Engineer: The target is a carboxypeptidase regulatory-like domain-containing protein from an unclassified Polynucleobacter, possibly just one domain of it. The binder is a nanobody, numbered sequentially along its chain.

Target: MRIHHRIIFLVLYFATFACLAQLPDARTINGIRFITGGIGSDVSKAMQAEAKQWPLLLEFSQADGQAKPAWVAGVKVVISDAKNAPLLETVCDGPLMLVKLPPGSYSIAASYNGMAQNRTLVIAKDMPQRIVITWKSPS

Starting design: QVQLQESGGGLVQAGGSLRLSCVASGRTFSLQMFVWFRQAPGKERKFVAAINARKTSYAESVKGRFTISRDNAKNTVHLQMNSLKPEDTAVYYCHSSYRNGKGSYWGKGTQVTVSS

Predicted structure:
């Protein structure tokens, strides 16, 4: 009787874990942990939910004359510290990027199809930020 | 488009208190978050405290001693600094921004000197 209860309990416990959404694997460059992705609705929803626990979420899109811009992949991102020293350079394999930056001042250079945009921002403890970068379509 | 002006710095003995103010002027309606930083001589600028519409946060070195608050009617953010230590000696800077990393505004700073 005790053995059967333990076996049933383990099976139920294992089944509940199998239903959890999965994030893309995190990578680390120069001590900065990050995740790129967001292709597919399950992955994008998982990343957006996780963003509440990360200091920074970047979203990349392109305006195409529609009311709502479309998400894009292949954005090159360079994040630099307050002295303009590069901390992280990568190409995003989806429209979303989560970045674990310590509190401080940073700049972001994002390039899509040869078009560069820049942002400056401050990261504060426990203050998650969402930054949406949108490119215009070529004329 | 936004100017930030810090005040309330000065010389104080260890164990004393100071209250800093940061007054925002110009196009202030869309400002989302206020952050205090400090910079000691020869060191990097370091995070102190932040406030947005829902919460506050503090660097571990000041938690329990410093309190950040906001008066939206006066477009002013305060930093109440209690139990001051010589290690708190720095220029204190106020920062604010609009959403999406647009608009990044810094004050000119106010000096705080804590004597032992």
């Amino acid at each position: 009787m005790r053995i059967h209860h333990r076996i049933i309990f383990l099976v139920l416990y294992f089944a509940t874990f199998a239903c959890l959404a999965q994030l893309p694997d995190a990578r680390t460059i120069n001590g900065i942990r990050f995740i790129t992705g967001g292709i597919g609705s399950d992955v994008s929803k998982a990343m957006q939910a996780e963003a509440k626990q990360w200091p920074l979420l970047l979203e990349f899109s392109q305006a195409d004359g529609q009311a709502k811009p479309a998400w894009v992949a292949g954005v090159k991102v360079v994040i630099s510290d307050a002295k303009n020293a590069p901390l992280l350079e990568t190409v995003c394999d989806g429209p979303l990027m989560l970045v674990k930056l310590p509190p401080g001042s940073y700049s972001i250079a994002a390039s899509y199809n040869g078009m560069a945009q820049n942002r400056t921002l401050v990261i504060a403890k426990d203050m998650p930020q969402r930054i949406v970068i949108t490119w215009k379509s070529p004329s | 488009q936004v100017q930030l002006q810090e005040s309330g710095g000065g010389l104080v003995q260890a164990g004393g208190s100071l209250r800093l103010s940061c007054v925002a002027s110009g196009r202030t309606f869309s400002l989302q978050m206020f952050v205090w930083f400090r910079q000691a001589p020869g060191k990097e600028r370091k995070f102190v405290a932040a406030i947005n519409a829902r919460k506050t946060s503090y660097a571990e070195s000041v938690k329990g001693r410093f309190t950040i608050s906001r008066d939206n009617a006066k477009n002013t953010v305060h930093l109440q600094m209690n139990s001051l230590k010589p290690e708190d000696t720095a220029v204190y800077y106020c920062h604010s921004s609009y959403r999406n990393g647009k608009g990044s505004y810094w004050g000119k700073g106010t000096q705080v000197t804590v004597s032992s």

How does it sit?

Analyst: All structures and binding outcomes here are computed predictions, not measurements. The nanobody lies across a target strand and the following loop. Binder V35, F37, H95 and W106 gather around target V122, while M33 and CDR2 cover target M127. Binder F47, S57 and E60 meet target K125, and CDR3 reaches target R119 and V132.

Engineer: Binder S57 packs against target K125 and hydrogen-bonds to its backbone. Does the variant with S to Q at position 57 lose affinity?

Analyst: Yes, predicted affinity falls sharply, and no reliable pose emerges. Glutamine can hydrogen-bond too, but is probably too long for a backbone this close.

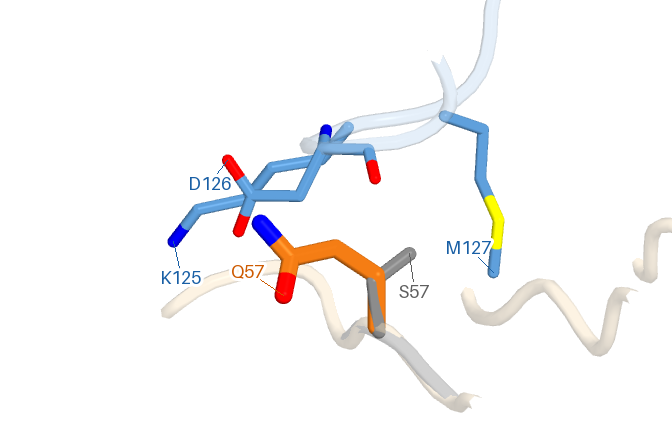
S to Q at position 57, overlaid on the baseline pose near target K125, D126 and M127, with the old side chain gray, the new one orange and target residues blue. Each close-up shows one of several predicted models, with close polar atoms joined by dashes; a bond that most other predictions lack is treated as absent in the text.

Engineer: Binder V35 rests on target V122 and A124. Is V to I at position 35 expected to keep, gain or lose binding?

Analyst: It is likely to lose binding. Isoleucine keeps those partners and binder M33 picks up target Q129, but binder W106 leaves V122. The extra carbon may crowd a snug cluster.

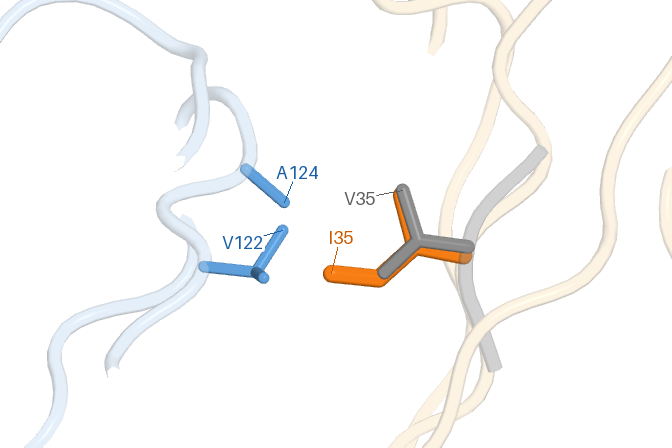
V to I at position 35, with target V122 and A124.

Engineer: Binder T56, in CDR2, only grazes target M127. Does T to V at position 56 strengthen or weaken the complex?

Analyst: It strengthens the predicted complex, and this variant becomes the baseline. Valine also just grazes M127, so contacts don't explain the gain. Trading a hydroxyl for a methyl might help the binder's local conformation.

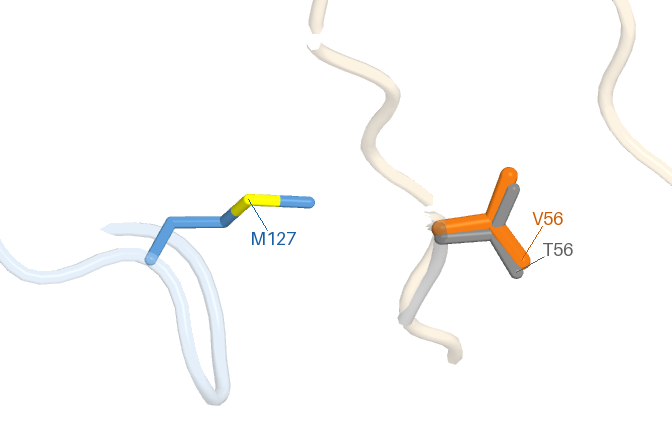
T to V at position 56, with target M127.

Engineer: What is your verdict on V to L at 35, S to N at 57, N to S at 100 and S to D at 104 together? Besides the V35 and S57 contacts, binder N100 hydrogen-bonds to target R119 and V132, and binder S104 brushes target T120.

Analyst: Very unfavourable; predicted binding drops steeply, with no dependable pose. Altered packing and disrupted hydrogen bonds could both contribute, and no substitution can be singled out.

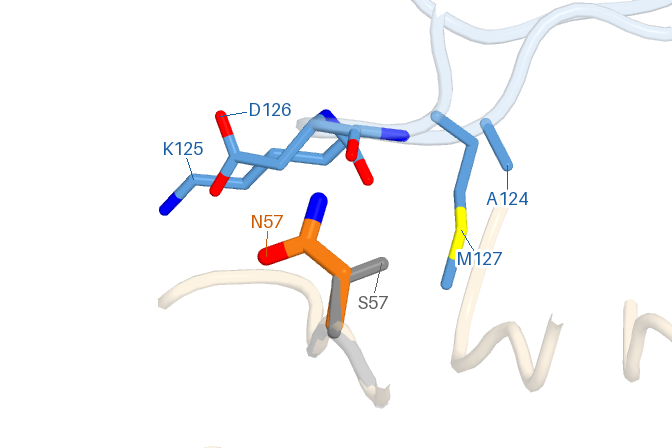
S to N at position 57, overlaid on the baseline pose near target A124 through M127.

Engineer: Binder Y58 hardly touches target K125. Would Y to D at position 58 tighten or loosen the grip?

Analyst: Loosen it greatly, in the prediction. D58 makes a backbone hydrogen bond with K125, but binder E60 loses its salt bridge to that lysine, and binder N100 its bond to target V132. Such distant effects suggest the tyrosine supports the binder's own shape.

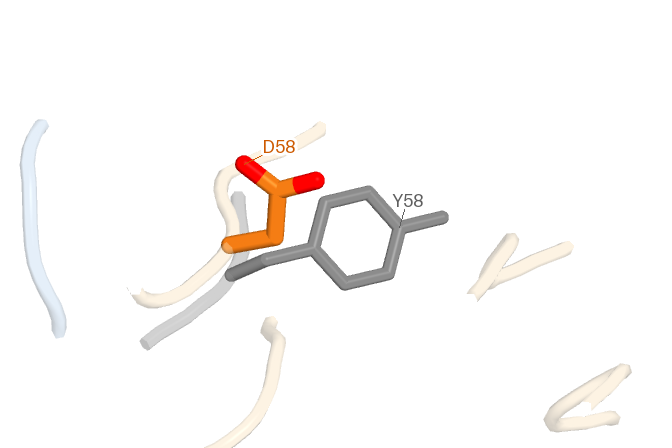
Y to D at position 58, with no target residue near enough to draw.

Engineer: Take V to Y at 35, S to Q at 57, H to V at 95 and S to A at 104. Binder V35 and H95 share target V122, S57 holds K125, and S104 skims T120. Would this beat the baseline?

Analyst: Probably not; it is predicted to fall far short. The binder adopts a different pose, with Y35 on target I39 and A73, Q57 on G74 and Y112, and A104 on I39, which V95 barely reaches. The original site plausibly cannot accommodate this combination.

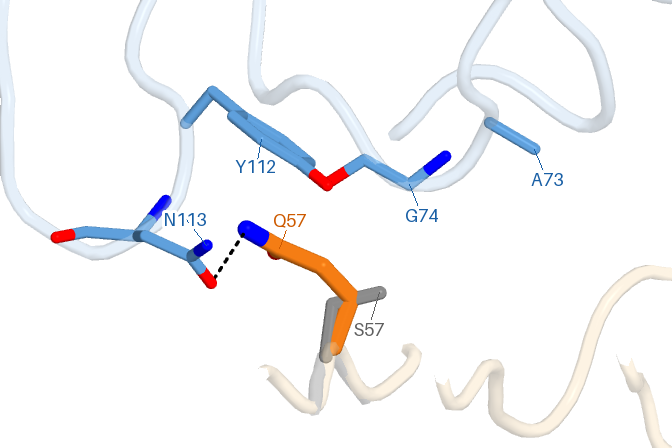
S to Q at position 57, with the old binder overlaid on the new pose near target A73, G74, Y112 and N113.

Engineer: Next come M to Q at 33, I to L at 51, K to G at 55 and Y to D at 58. Binder M33 and K55 pack on target M127, with M33 also on A124 and K55 bonded to the D126 backbone. Binder I51 and Y58 make only glancing contact. Is affinity lost?

Analyst: Yes, heavily by prediction, and the pose is uncertain. Aspartate at 58 already does badly alone, and thinning the nonpolar cover over M127 may add to that.

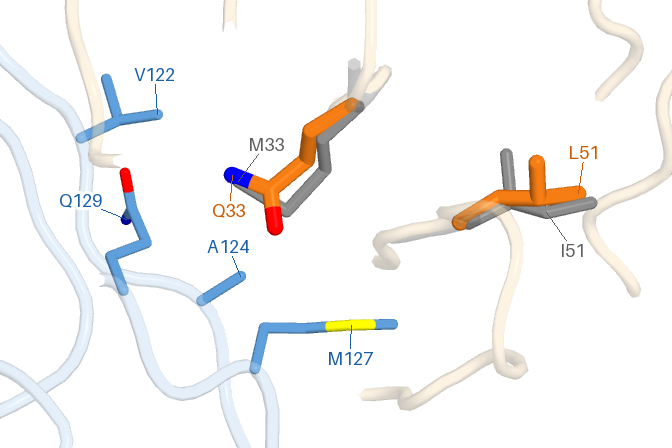
M to Q at 33 and I to L at 51, overlaid on the baseline pose near target V122, A124, M127 and Q129.

Engineer: Back to binder S57 and its bond to the target K125 backbone. Should S to A at position 57 keep, gain or lose binding?

Analyst: Expect a large loss. Alanine still packs against K125, but the hydrogen bond is gone. Alongside the glutamine result, this suggests the position needs both small size and a hydroxyl.

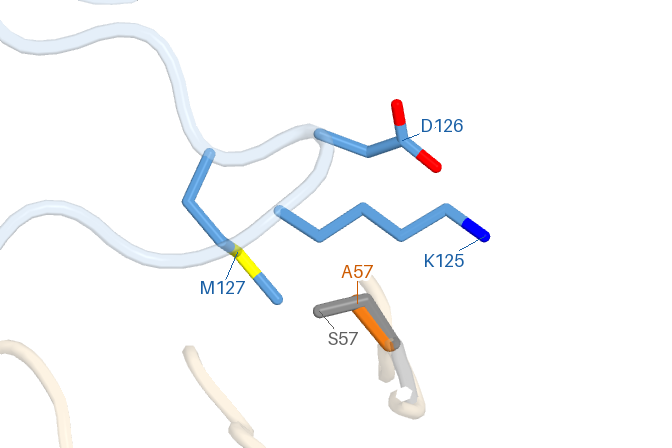
S to A at position 57, with target K125, D126 and M127.

Engineer: Consider N to G at 52, V to Y at 56, H to L at 95 and G to P at 101. Binder N52 packs on target M127, which V56 grazes; H95 sits on V122; G101 skims R119, T120 and I131. Is the complex stronger or weaker?

Analyst: Much weaker, as modelled. L95 keeps V122, but G52 and Y56 scarcely reach M127, and P101 only skims R119 and T120. Binder K55 and N100 lose their hydrogen bonds to target D126 and R119, respectively. The new glycine and proline may reshape both loops.

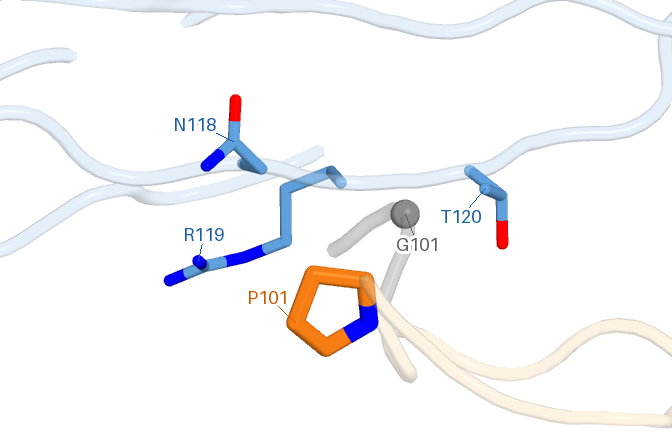
G to P at position 101, with the old binder overlaid on the new pose near target N118, R119 and T120.

Engineer: What verdict would you give N to R at 52, G to A at 101, K to R at 102 and S to T at 104? Binder N52 lies on target M127 and K102 on the like-charged R119, while G101 and S104 touch that strand lightly.

Analyst: Favourable; predicted binding goes up, and all four substitutions enter the baseline. R52 keeps M127 and hydrogen-bonds to the target P128 backbone. A101 packs on R119, and T104 hydrogen-bonds to target T120. R102 stays near R119 without packing on it, and binder E44 regains the starting design's salt bridge to target K83. The added contacts probably help, though none can take the credit alone.

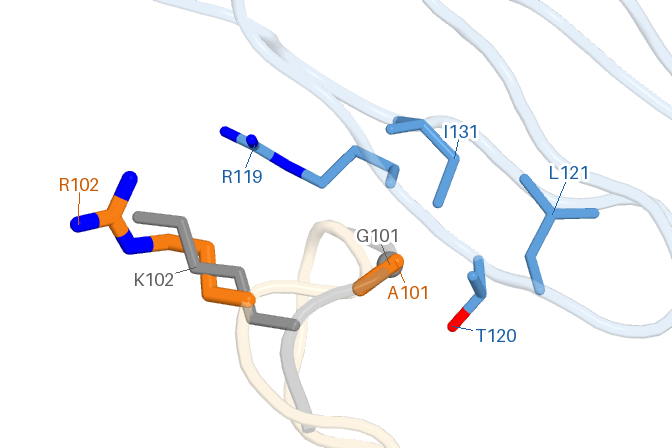
G to A at 101 and K to R at 102, with target R119, T120, L121 and I131.

Engineer: Binder V35 still sits against target V122 and A124. Would V to P at position 35 tighten or loosen the grip?

Analyst: It is predicted to loosen it severely, leaving no trustworthy pose. Proline lacks a backbone NH and may distort the binder strand presenting this patch.

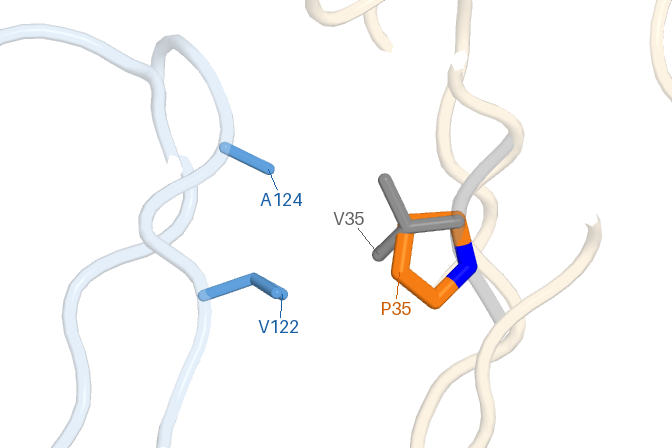
V to P at position 35, overlaid on the baseline pose near target V122 and A124.

Engineer: Binder T104 hydrogen-bonds to target T120. Would a variant with T to E at position 104 outdo the baseline?

Analyst: Probably not; its predicted binding is far poorer, without a settled pose. A long, charged side chain seems ill suited to a spot where a short hydroxyl reaches T120.

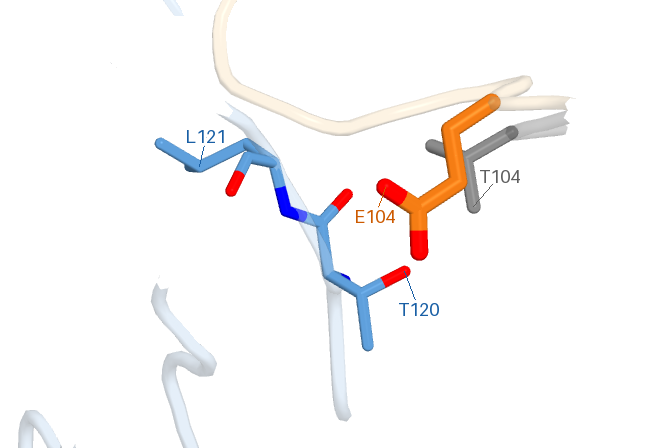
T to E at position 104, overlaid on the baseline pose near target T120 and L121.

Engineer: Now R to Y at 52, S to Y at 57, R to N at 99 and A to L at 101. Binder R52 engages target M127 and P128, S57 holds K125, A101 meets R119, and R99 has no steady partner. Does affinity drop?

Analyst: Yes, the predicted drop is large, and no convincing pose appears. Bulk at 57 and 101 may obstruct close approach, though the effects cannot be separated.

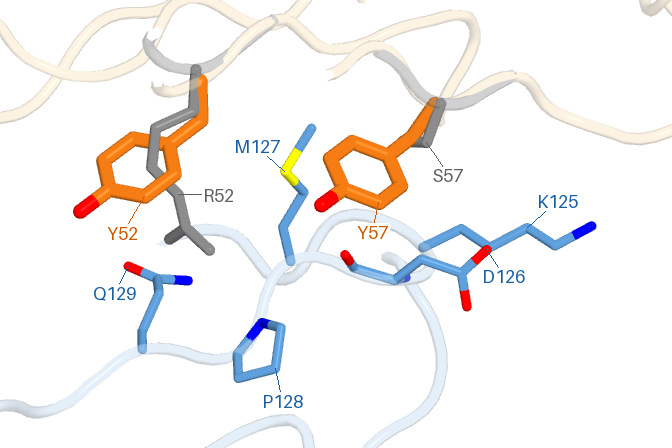
R to Y at 52 and S to Y at 57, overlaid on the baseline pose near target K125 through Q129.

Engineer: Binder Y58 remains at the fringe of target K125. Is Y to T at position 58 expected to keep, gain or lose binding?

Analyst: It is likely to lose a great deal, with the pose unresolved. Target contacts don't account for that. Since neutral threonine fares badly like aspartate, losing the ring may matter more than adding charge.

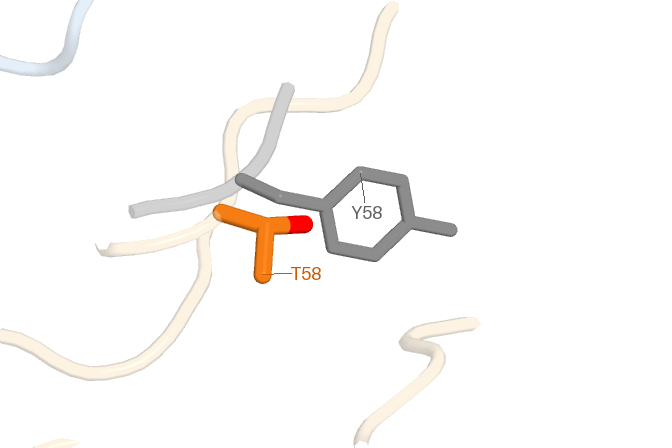
Y to T at position 58, with no target residue within drawing range.

Engineer: Suppose A to G at 50, R to P at 52, R to Q at 99 and R to G at 102. Binder A50 and R52 cover target M127, R52 bonds to P128, R99 lacks a steady contact, and R102 neighbours R119. Does that strengthen or weaken the complex?

Analyst: It weakens the modelled complex greatly, and no clear pose remains. Any relief of repulsion near R119 may be outweighed by stripping side chains from around M127.

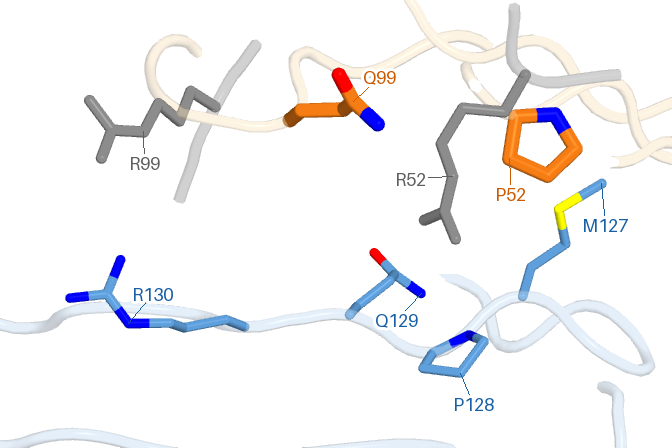
R to P at 52 and R to Q at 99, overlaid on the baseline pose near target M127 through R130.

Engineer: How do you judge V to Y at 35, Y to F at 58, R to K at 99 and N to S at 100? Binder V35 packs on target V122 and A124, N100 bonds to R119 and V132, and Y58 and R99 make little contact.

Analyst: Strongly unfavourable for predicted binding, with no credible pose. Tyrosine may overfill position 35, and serine may fall short of V132. The milder substitutions can't be judged in this company.

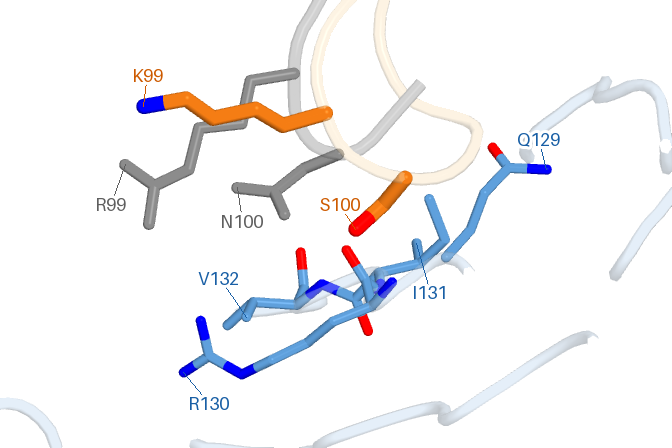
N to S at 100 and R to K at 99, overlaid on the baseline pose near target Q129 through V132.

Engineer: Take M to L at 33, V to I at 56, S to D at 57 and T to R at 104. Binder M33 packs on target M127, V56 grazes it, and S57 and T104 bond to K125 and T120. Tighter or looser?

Analyst: Far looser by prediction, and the placement is unreliable. Both bonding hydroxyls give way to charged groups, a plausible cause that this combination doesn't isolate.

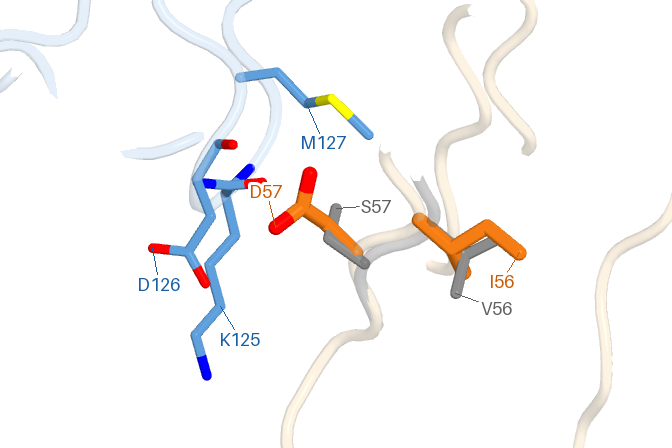
S to D at 57 and V to I at 56, overlaid on the baseline pose near target K125, D126 and M127.

Engineer: Which design is best overall?

Analyst: The one carrying T to V at 56, N to R at 52, G to A at 101, K to R at 102 and S to T at 104. It is predicted to bind far better than the start, with a confidently modelled interface.

Final design: QVQLQESGGGLVQAGGSLRLSCVASGRTFSLQMFVWFRQAPGKERKFVAAIRARKVSYAESVKGRFTISRDNAKNTVHLQMNSLKPEDTAVYYCHSSYRNARGTYWGKGTQVTVSS

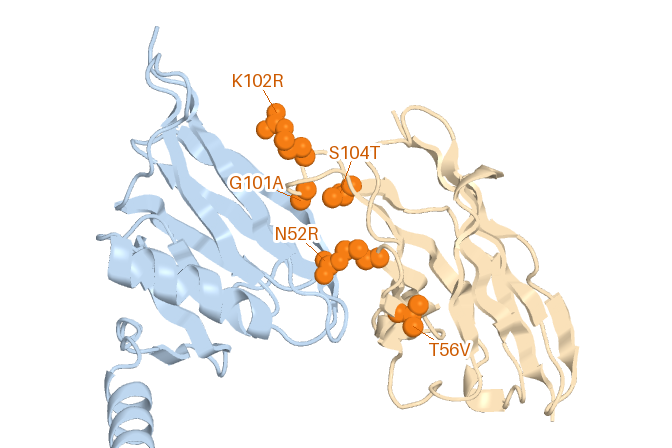
The final complex, with the target pale blue, the binder pale orange and side chains that differ from the start as orange spheres.

Engineer: What does this target want from a binder?

Analyst: The predictions favor a snug, largely nonpolar patch over target V122 and A124, built from binder V35, F37, F47, H95 and W106. They favor covering target M127 with binder M33, A50, R52 and K55, with valine nearby at 56.

The target loop's backbone calls for hydrogen-bond donors: most clearly a small serine at binder 57, along with K55 and R52. Binder E44 and E60 supply acids for target K83 and K125. In CDR3, the favored combination has N100 bonding to target R119 and V132, a compact A101, and a short hydroxyl at 104 for target T120.

The predictions argue against extra bulk or proline at binder 35, replacing S57, a long charged residue at 104, and small polar replacements for Y58, even though that tyrosine hardly meets the target.